# A Nanobody on the Pilot Protein GspS: The Interface Residue by Residue

Target, the type II secretion system pilot lipoprotein GspS from unclassified Pantoea: MKMTNRLRTCVFVFLATALSGCQQHPPAKTLQPQQLNQLSALVAGSNWTRDYCQRSDIPDQQTLMRGALGQAKTRGWNTAQIEPQMLSNAINQRYAALTKDNQTNAQKCAALNVAIAPFLSHMRG
Starting nanobody (VHH): QVQLVESGGGLVQAGGSLRLSCTASGYTSGIDLTAWYRQAPGKERELVAAILFTGYTYYADSVKGRFTISRDNTKNTVSLQMDSLKPEDTAVYYCNAQVPSGSFVGFDDFWGQGTQVTVSS

The predicted pose of the binder on its target:
Amino acid sequence: MKMTNRLRTCVFVFLATALSGCQQHPPAKTLQPQQLNQLSALVAGSNWTRDYCQRSDIPDQQTLMRGALGQAKTRGWNTAQIEPQMLSNAINQRYAALTKDNQTNAQKCAALNVAIAPFLSHMRG
Amino acid sequence: QVQLVESGGGLVQAGGSLRLSCTASGYTSGIDLTAWYRQAPGKERELVAAILFTGYTYYADSVKGRFTISRDNTKNTVSLQMDSLKPEDTAVYYCNAQVPSGSFVGFDDFWGQGTQVTVSS
């Protein structure tokens, strides 16, 4: 049934648009590769926004990683299987892809400021 | 818009092998994640294997050591080599891809139509 073009709007909506969100709520004891993909995107996007969008209020990568993993743990994700080097590698490669994207910095900043705002807000509390 | 085409399913005897392929087209920003799911009758769809843009691979415990996911970027193809097949592997196998959205931290999710794998005892 393709008539209802419904993107699943579960926990992943303000972090990512994943079709499997509601149907695929992961158990707490298994790492899902979609979760790693999402965490790396949030941190890389926040790093890039700090560096290119005059957002010096955004903290360093280690603080962002801690915040992302904390929010993931609160949602029941199994963060114990996320090795720090695995997450850092994904972050760095995504940051490089963001830099190479051919949109202007102004376009990237506009999109990123909107998209990361809920994540940054939850980090402060 | 991404289109995924699966191939390689079929009927095989227990202990045999199959190779599934998923070829992607219609994307411009690259695929961040390609995964294989399977769904047996009366069961929930489950993640079987995945490969991230970084090259990291994931396997469900039930298939580790028997299944191998690989990517050929020159052909935009992700393959699942399935060895030592068991009747419990019988399912429809679906290819799934995540592609970055315009928000840079969000993803659009695409699915193939599925290919049947049947393992006879």
């Amino acid at each position: 049934m393709k008539m209802t073009n419904r993107l699943r709007t579960c926990v992943f909506v303000f972090l990512a648009t994943a079709l499997s969100g509601c149907q695929q709520h992961p158990p707490a004891k298994t790492l899902q590769p979609q979760q790693l993909n999402q965490l790396s995107a949030l941190v890389a996007g926040s790093n890039w926004t700090r560096d290119y969008c005059q957002r010096s209020d955004i903290p360093d990568q280690q603080t962002l990683m801690r915040g992302a993993l904390g929010q993931a743990k609160t949602r029941g994700w199994n963060t114990a299987q996320i090795e720090p080097q695995m997450l850092s590698n994904a972050i760095n490669q995504r940051y490089a892809a963001l830099t190479k994207d051919n949109q202007t910095n102004a376009q990237k900043c506009a999109a990123l400021n909107v998209a990361i705002a809920p994540f940054l807000s939850h980090m402060r509390g | 818009q991404v289109q995924l085409v699966e191939s390689g399913g079929g009927l095989v005897q227990a202990g045999g092998s199959l190779r599934l392929s998923c070829t992607a087209s219609g994307y411009t920003s690259g695929i961040d994640l390609t995964a294989w799911y399977r769904q047996a009758p009366g069961k929930e769809r489950e993640l079987v294997a995945a490969i991230l843009f970084t090259g990291y691979t994931y396997y469900a415990d039930s298939v580790k050591g028997r299944f191998t996911i690989s990517r050929d970027n020159t052909k935009n193809t992700v393959s699942l080599q399935m060895d030592s097949l068991k009747p419990e592997d019988t399912a429809v196998y679906y290819c799934n891809a995540q592609v970055p959205s315009g928000s840079f931290v969000g993803f659009d999710d695409f699915w193939g139509q599925g290919t049947q794998v049947t393992v006879s005892s």

## The site and the starting interface

GspS belongs to the pilotins, small lipoproteins that help bring the secretion channel to the outer membrane. Every structure here is a computed model, and every verdict on binding is a prediction drawn from that model, not a measurement. Both chains are numbered sequentially.

The site is mostly helical. Target residues Leu98, Ala111, Leu112 and Ala115 offer a greasy surface, bordered by Asp101 and Lys108. Pro33, Leu36 and Asn37 form a second patch, and Arg94 brings positive charge. In the starting model, the binder's Phe104 and Val105 (CDR3) cover the greasy surface, its Leu33 (CDR1) and Leu52 (CDR2) lie on the Pro33 patch, and its Asp32 (CDR1) forms a salt bridge with Arg94.

## Phe104 in CDR3 and Leu52 in CDR2

The first design carries F104I, and the result is a large predicted loss against the start. Phe104 lies against the target's Leu98, Asp101, Gln103, Lys108, Ala111 and Leu112; with Ile104 the model no longer places the binder reliably. Isoleucine is greasy too, but smaller and without a ring, which probably leaves this broad contact underfilled.

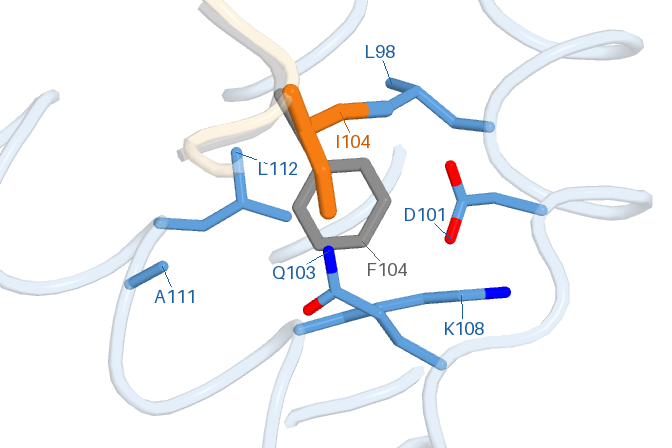
F104I, with the old side chain in gray, the new one in orange and the target's Leu98, Asp101, Gln103, Lys108, Ala111 and Leu112 in blue. Throughout, dashed lines are the polar contacts of just the one model drawn; the text counts only contacts that most of the models share.

Next comes L52I/F107W, also made from the start: again a large predicted loss. Leu52 rests on the target's Pro33 and Leu36, while Phe107 touches Asn37, Ala41 and Arg94. Neither replacement has a dependable placement, and since the two substitutions arrive together, the fault cannot be assigned to either.

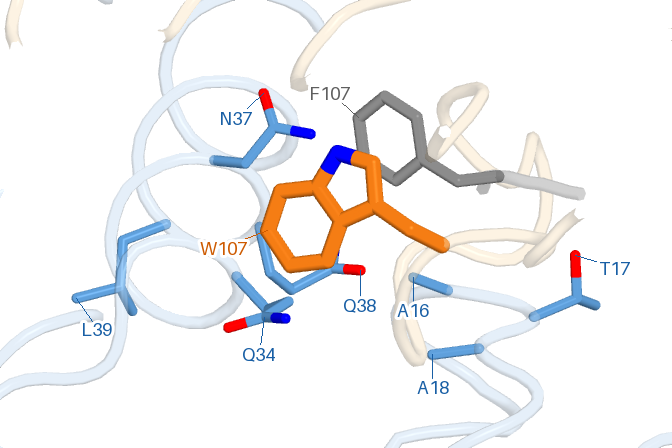
F107W from the paired design, laid onto the earlier design's pose, near the target's Ala16, Thr17, Ala18, Gln34, Asn37, Gln38 and Leu39.

L52G alone brings a predicted loss, though not a large one. Glycine has no side chain to replace leucine's contacts with the target's Pro33 and Leu36, and the binder shifts. The likely reason is simply the missing bulk. The start remains the best design so far.

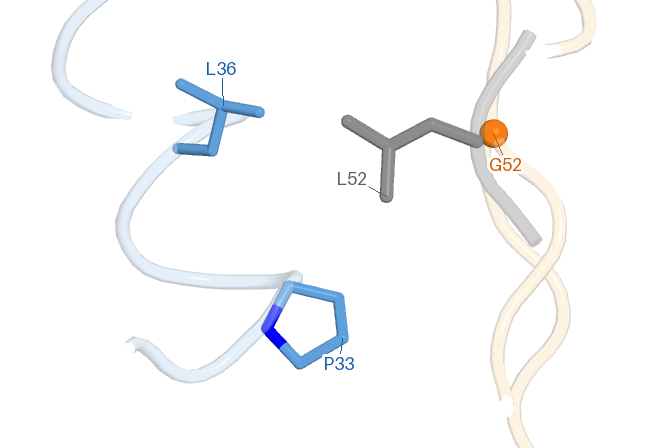
L52G beside the target's Pro33 and Leu36.

## Along the CDR3 loop

G106T gives a predicted gain and becomes the best design so far. Neither Gly106 nor Thr106 holds a steady contact with the target, so the contacts do not explain the improvement.

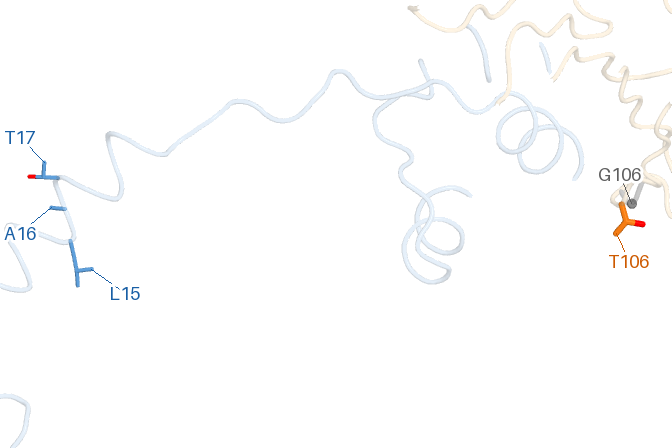
G106T, with the target's Leu15, Ala16 and Thr17 drawn nearby.

Built on that design, F104R/V105Q suffers a large predicted loss. Phe104 covers the greasy surface around the target's Leu98 and Leu112; Val105 sits against Ala41, Leu42 and Ala115, and its backbone hydrogen-bonds to Gln38. With both residues changed, the model finds no reliable placement. Putting a charged and a polar side chain on a largely greasy surface is a plausible cause, but the pair does not show which one matters more.

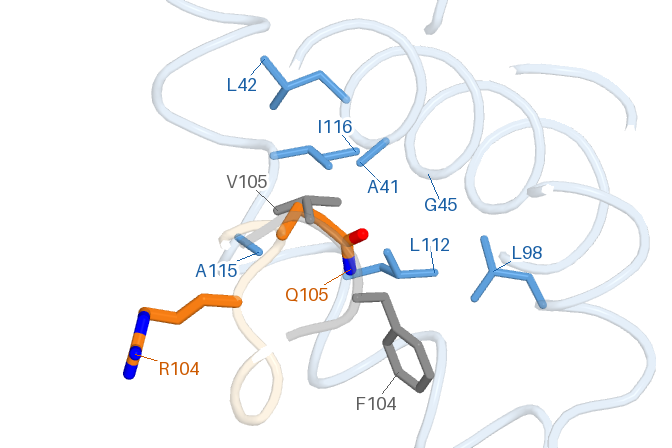
F104R/V105Q, laid onto the earlier design's pose, near the target's Ala41, Leu42, Gly45, Leu98, Leu112, Ala115 and Ile116.

P100L/F104Y is a predicted gain, and both substitutions are carried forward. Pro100 has no steady contact, whereas Leu100 just grazes the target's Arg94. Tyr104 keeps the packing of Phe104 against Leu98, Asp101, Lys108, Ala111 and Leu112, and adds hydrogen bonds to Asp101 and Gln103. A ring with a polar hydroxyl plausibly suits a greasy surface with a polar rim, though the share owed to each substitution stays open.

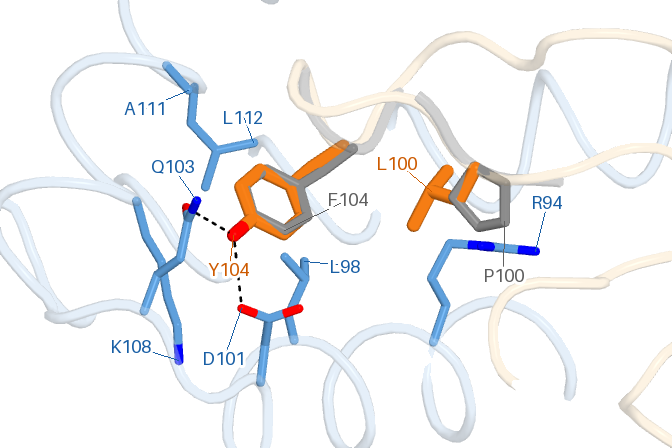
P100L/F104Y beside the target's Arg94, Leu98, Asp101, Gln103, Lys108, Ala111 and Leu112.

## Position 52 in CDR2 and position 32 in CDR1

With L52H comes another predicted gain, and histidine stays in the best design so far. Leu52 touches the target's Pro33 and Leu36; His52 gives up Pro33, keeps Leu36, and both packs against and hydrogen-bonds to Asn37. The pose shifts, costing Tyr56 its contact with Leu36 and Phe107 its contact with Arg94. The polar partnership with Asn37 probably outweighs these losses.

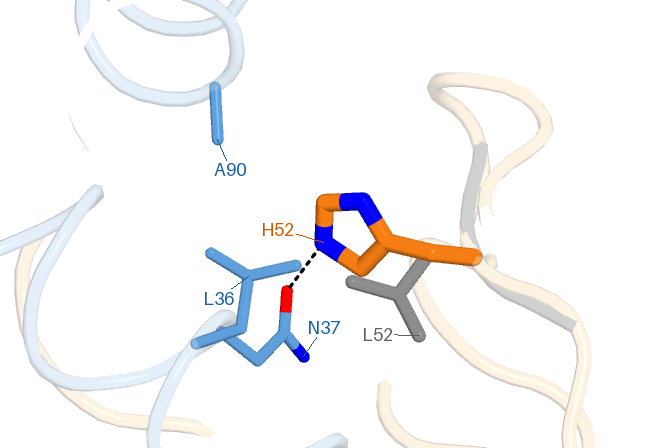
L52H, with the old binder laid onto the new pose, near the target's Leu36, Asn37 and Ala90.

D32Q takes a large predicted loss. Asp32 forms a salt bridge with the target's Arg94. Gln32 instead packs against Gln38 and hydrogen-bonds to its backbone, in a different pose. Glutamine is polar but uncharged, so it cannot replace the salt bridge, which likely accounts for much of the drop.

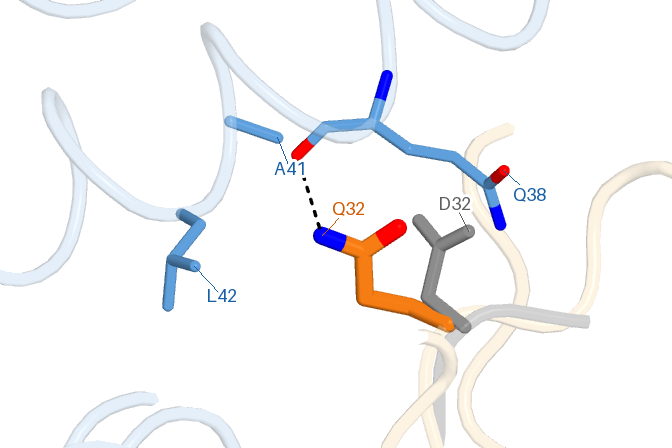
D32Q, with the old binder laid onto the new pose, near the target's Gln38, Ala41 and Leu42.

## Positions 102 and 104 in CDR3

G102K/Y104G is a large predicted loss as well. Residue 102 grazes the target's Ala111 before and after. The visible change is at 104, where tyrosine's packing and its hydrogen bond to Asp101 shrink to light touches on Ala41, Leu98 and Leu112. The pose shifts, and Tyr58 loses Gln32. The missing ring is the likelier cause, although the lysine is not tested alone.

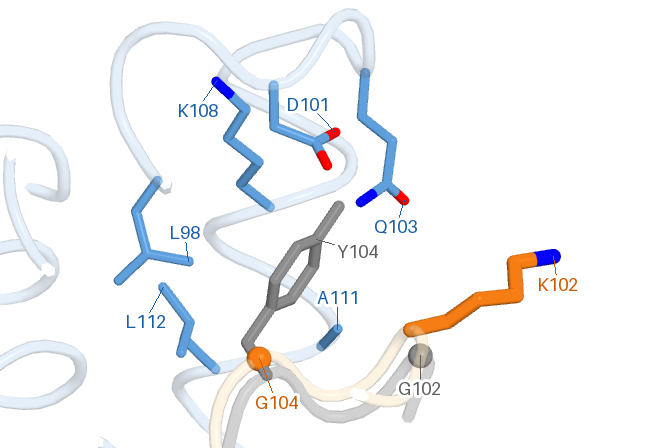
G102K/Y104G beside the target's Leu98, Asp101, Gln103, Lys108, Ala111 and Leu112.

## Tyr58 in CDR2

For Y58M, the prediction is a large loss. Tyr58 lies on the target's Gln32 and Pro33, and so does Met58, although the pose shifts. The listed contacts therefore do not account for the size of the drop.

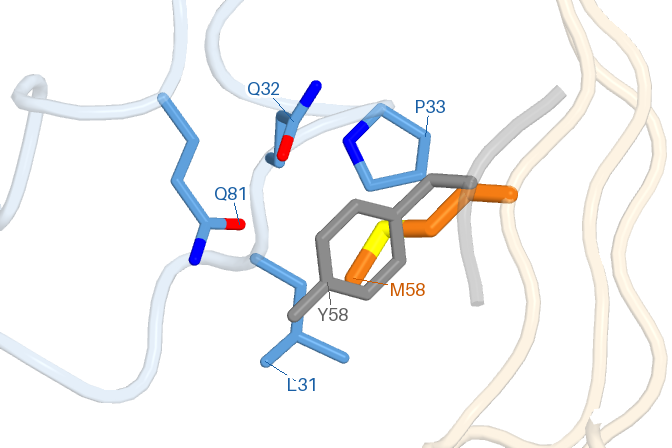
Y58M beside the target's Leu31, Gln32, Pro33 and Gln81.

Y58W/F107H likewise brings a large predicted loss. In a shifted pose, Trp58 leaves the target's Gln32 and Pro33 for Ala117 and Pro118. Phe107 packs against Asn37, Gln38 and Ala41, but His107 only brushes Ala115. Leu47 also loses Leu31, and Tyr56 loses Met86. Tryptophan's extra bulk may help displace the binder, but the two substitutions cannot be separated.

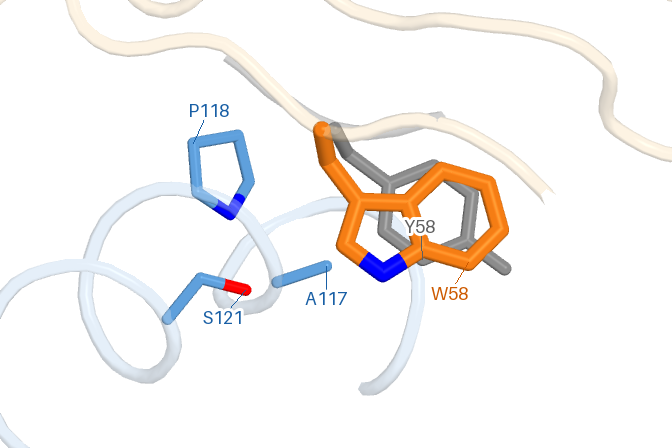
Y58W from the paired design, with the old binder laid onto the new pose, near the target's Ala117, Pro118 and Ser121.

## Leu33 in CDR1, with CDR2 and CDR3 neighbors

L33V yields a predicted loss. Val33 keeps leucine's contacts with the target's Pro33 and Gln34 and adds Asn37, which Asp32 now also packs against and hydrogen-bonds to. Elsewhere, Leu47 trades Leu31 and Pro33 for Gln32, and Thr54 loses Gln93. Valine's smaller size may loosen the fit, so that the new contacts do not compensate.

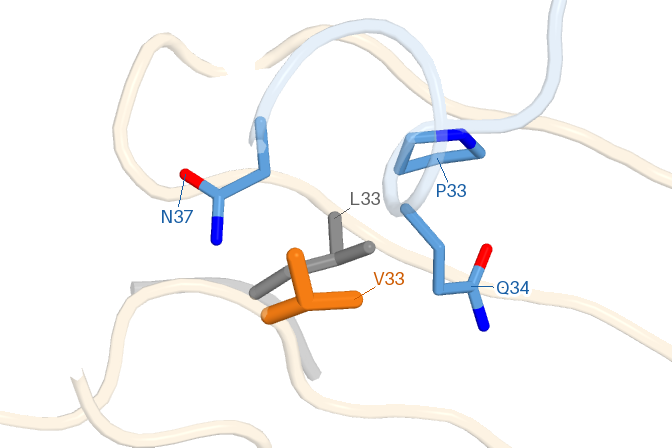
L33V beside the target's Pro33, Gln34 and Asn37.

Y58M/G102R is a predicted loss, smaller than that of Y58M alone. Met58 again covers the target's Gln32 and Pro33, and Arg102 grazes Ala111 just as Gly102 does. The pose shifts, Tyr56 gains Leu36 and Gln98 gains packing on Gln34. These additions do not rescue the design, and the contacts leave the reason unclear.

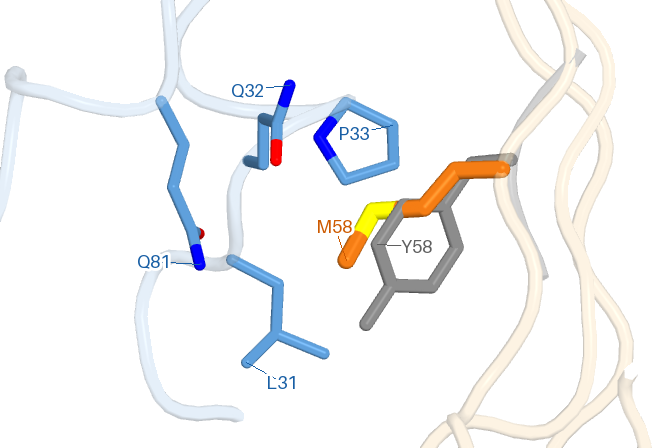
Y58M from the design that also carries G102R, beside the target's Leu31, Gln32, Pro33 and Gln81.

S103R meets a large predicted loss. Ser103 lightly touches the target's Ala111, Leu112 and Ala115; Arg103 does the same and reaches Val114. A long, charged side chain beside small, greasy residues is a poor match, a plausible reason given how little the contacts change.

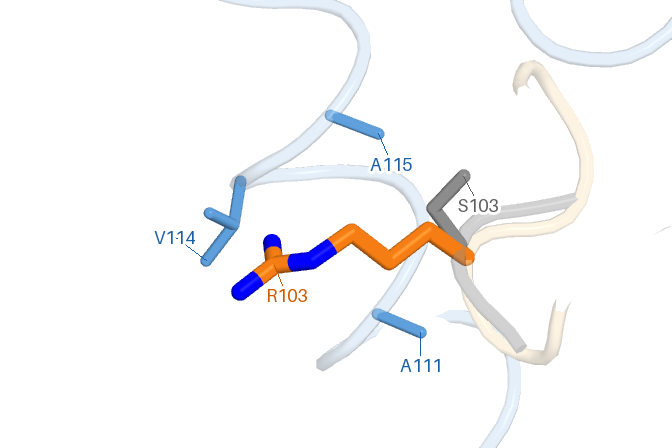
S103R beside the target's Ala111, Val114 and Ala115.

L33F also ends in a large predicted loss. Phe33 still rests on the target's Pro33 and Gln34, but the pose shifts: Tyr56 gains Leu36 and Phe107 gains Arg94, while Tyr58 loses Gln32. The larger ring probably disturbs the fit around it.

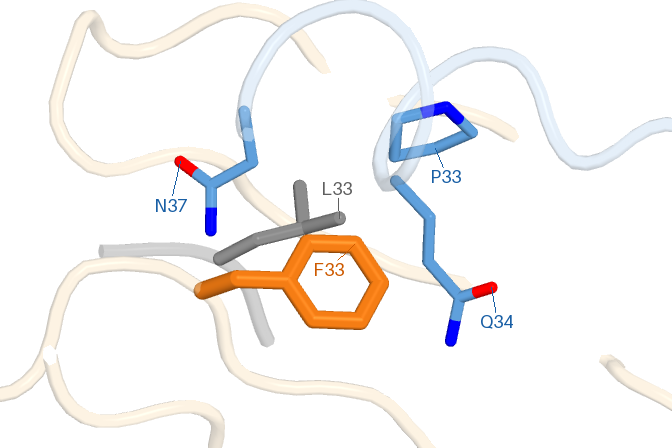
L33F beside the target's Pro33, Gln34 and Asn37.

The best design overall is therefore the one that carries L52H, P100L, F104Y and G106T, a large predicted gain over the start.

Best design: QVQLVESGGGLVQAGGSLRLSCTASGYTSGIDLTAWYRQAPGKERELVAAIHFTGYTYYADSVKGRFTISRDNTKNTVSLQMDSLKPEDTAVYYCNAQVLSGSYVTFDDFWGQGTQVTVSS

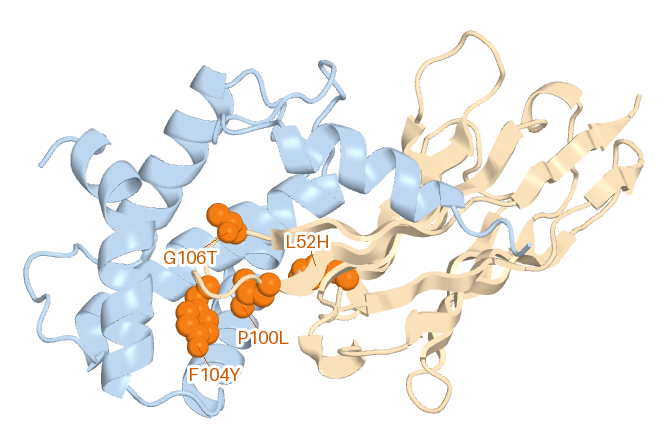
The whole complex, target in pale blue and binder in pale orange, with the side chains that differ from the start as orange spheres.

## What this target wants from a binder

The predictions favor an aromatic residue at binder position 104, above the target's Leu98, Ala111 and Leu112. Tyrosine, which can also hydrogen-bond to Asp101, is the best seen, though it arrived with P100L. Isoleucine fails there alone; arginine and glycine fail in pairs. Val105 suits the small, greasy Ala41, Leu42 and Ala115, but its only replacement, glutamine, was tested alongside F104R.

At position 52, the predictions favor a side chain that reaches Leu36 and hydrogen-bonds to Asn37, as histidine does; an empty position costs binding. At 32, they favor a negative charge facing Arg94. Leucine at 33 does better than either the smaller valine or the larger phenylalanine, and tyrosine at 58 is best left alone, even though its contacts do not fully show why. Phe107 also looks worth keeping, with less certainty, because both of its replacements came with a second substitution.

What to avoid is a long, charged side chain at 103, and trust in contact lists alone: Met58 and Phe33 keep their predecessors' direct contacts and still bring large predicted losses, while Thr106 helps without steadily touching the target.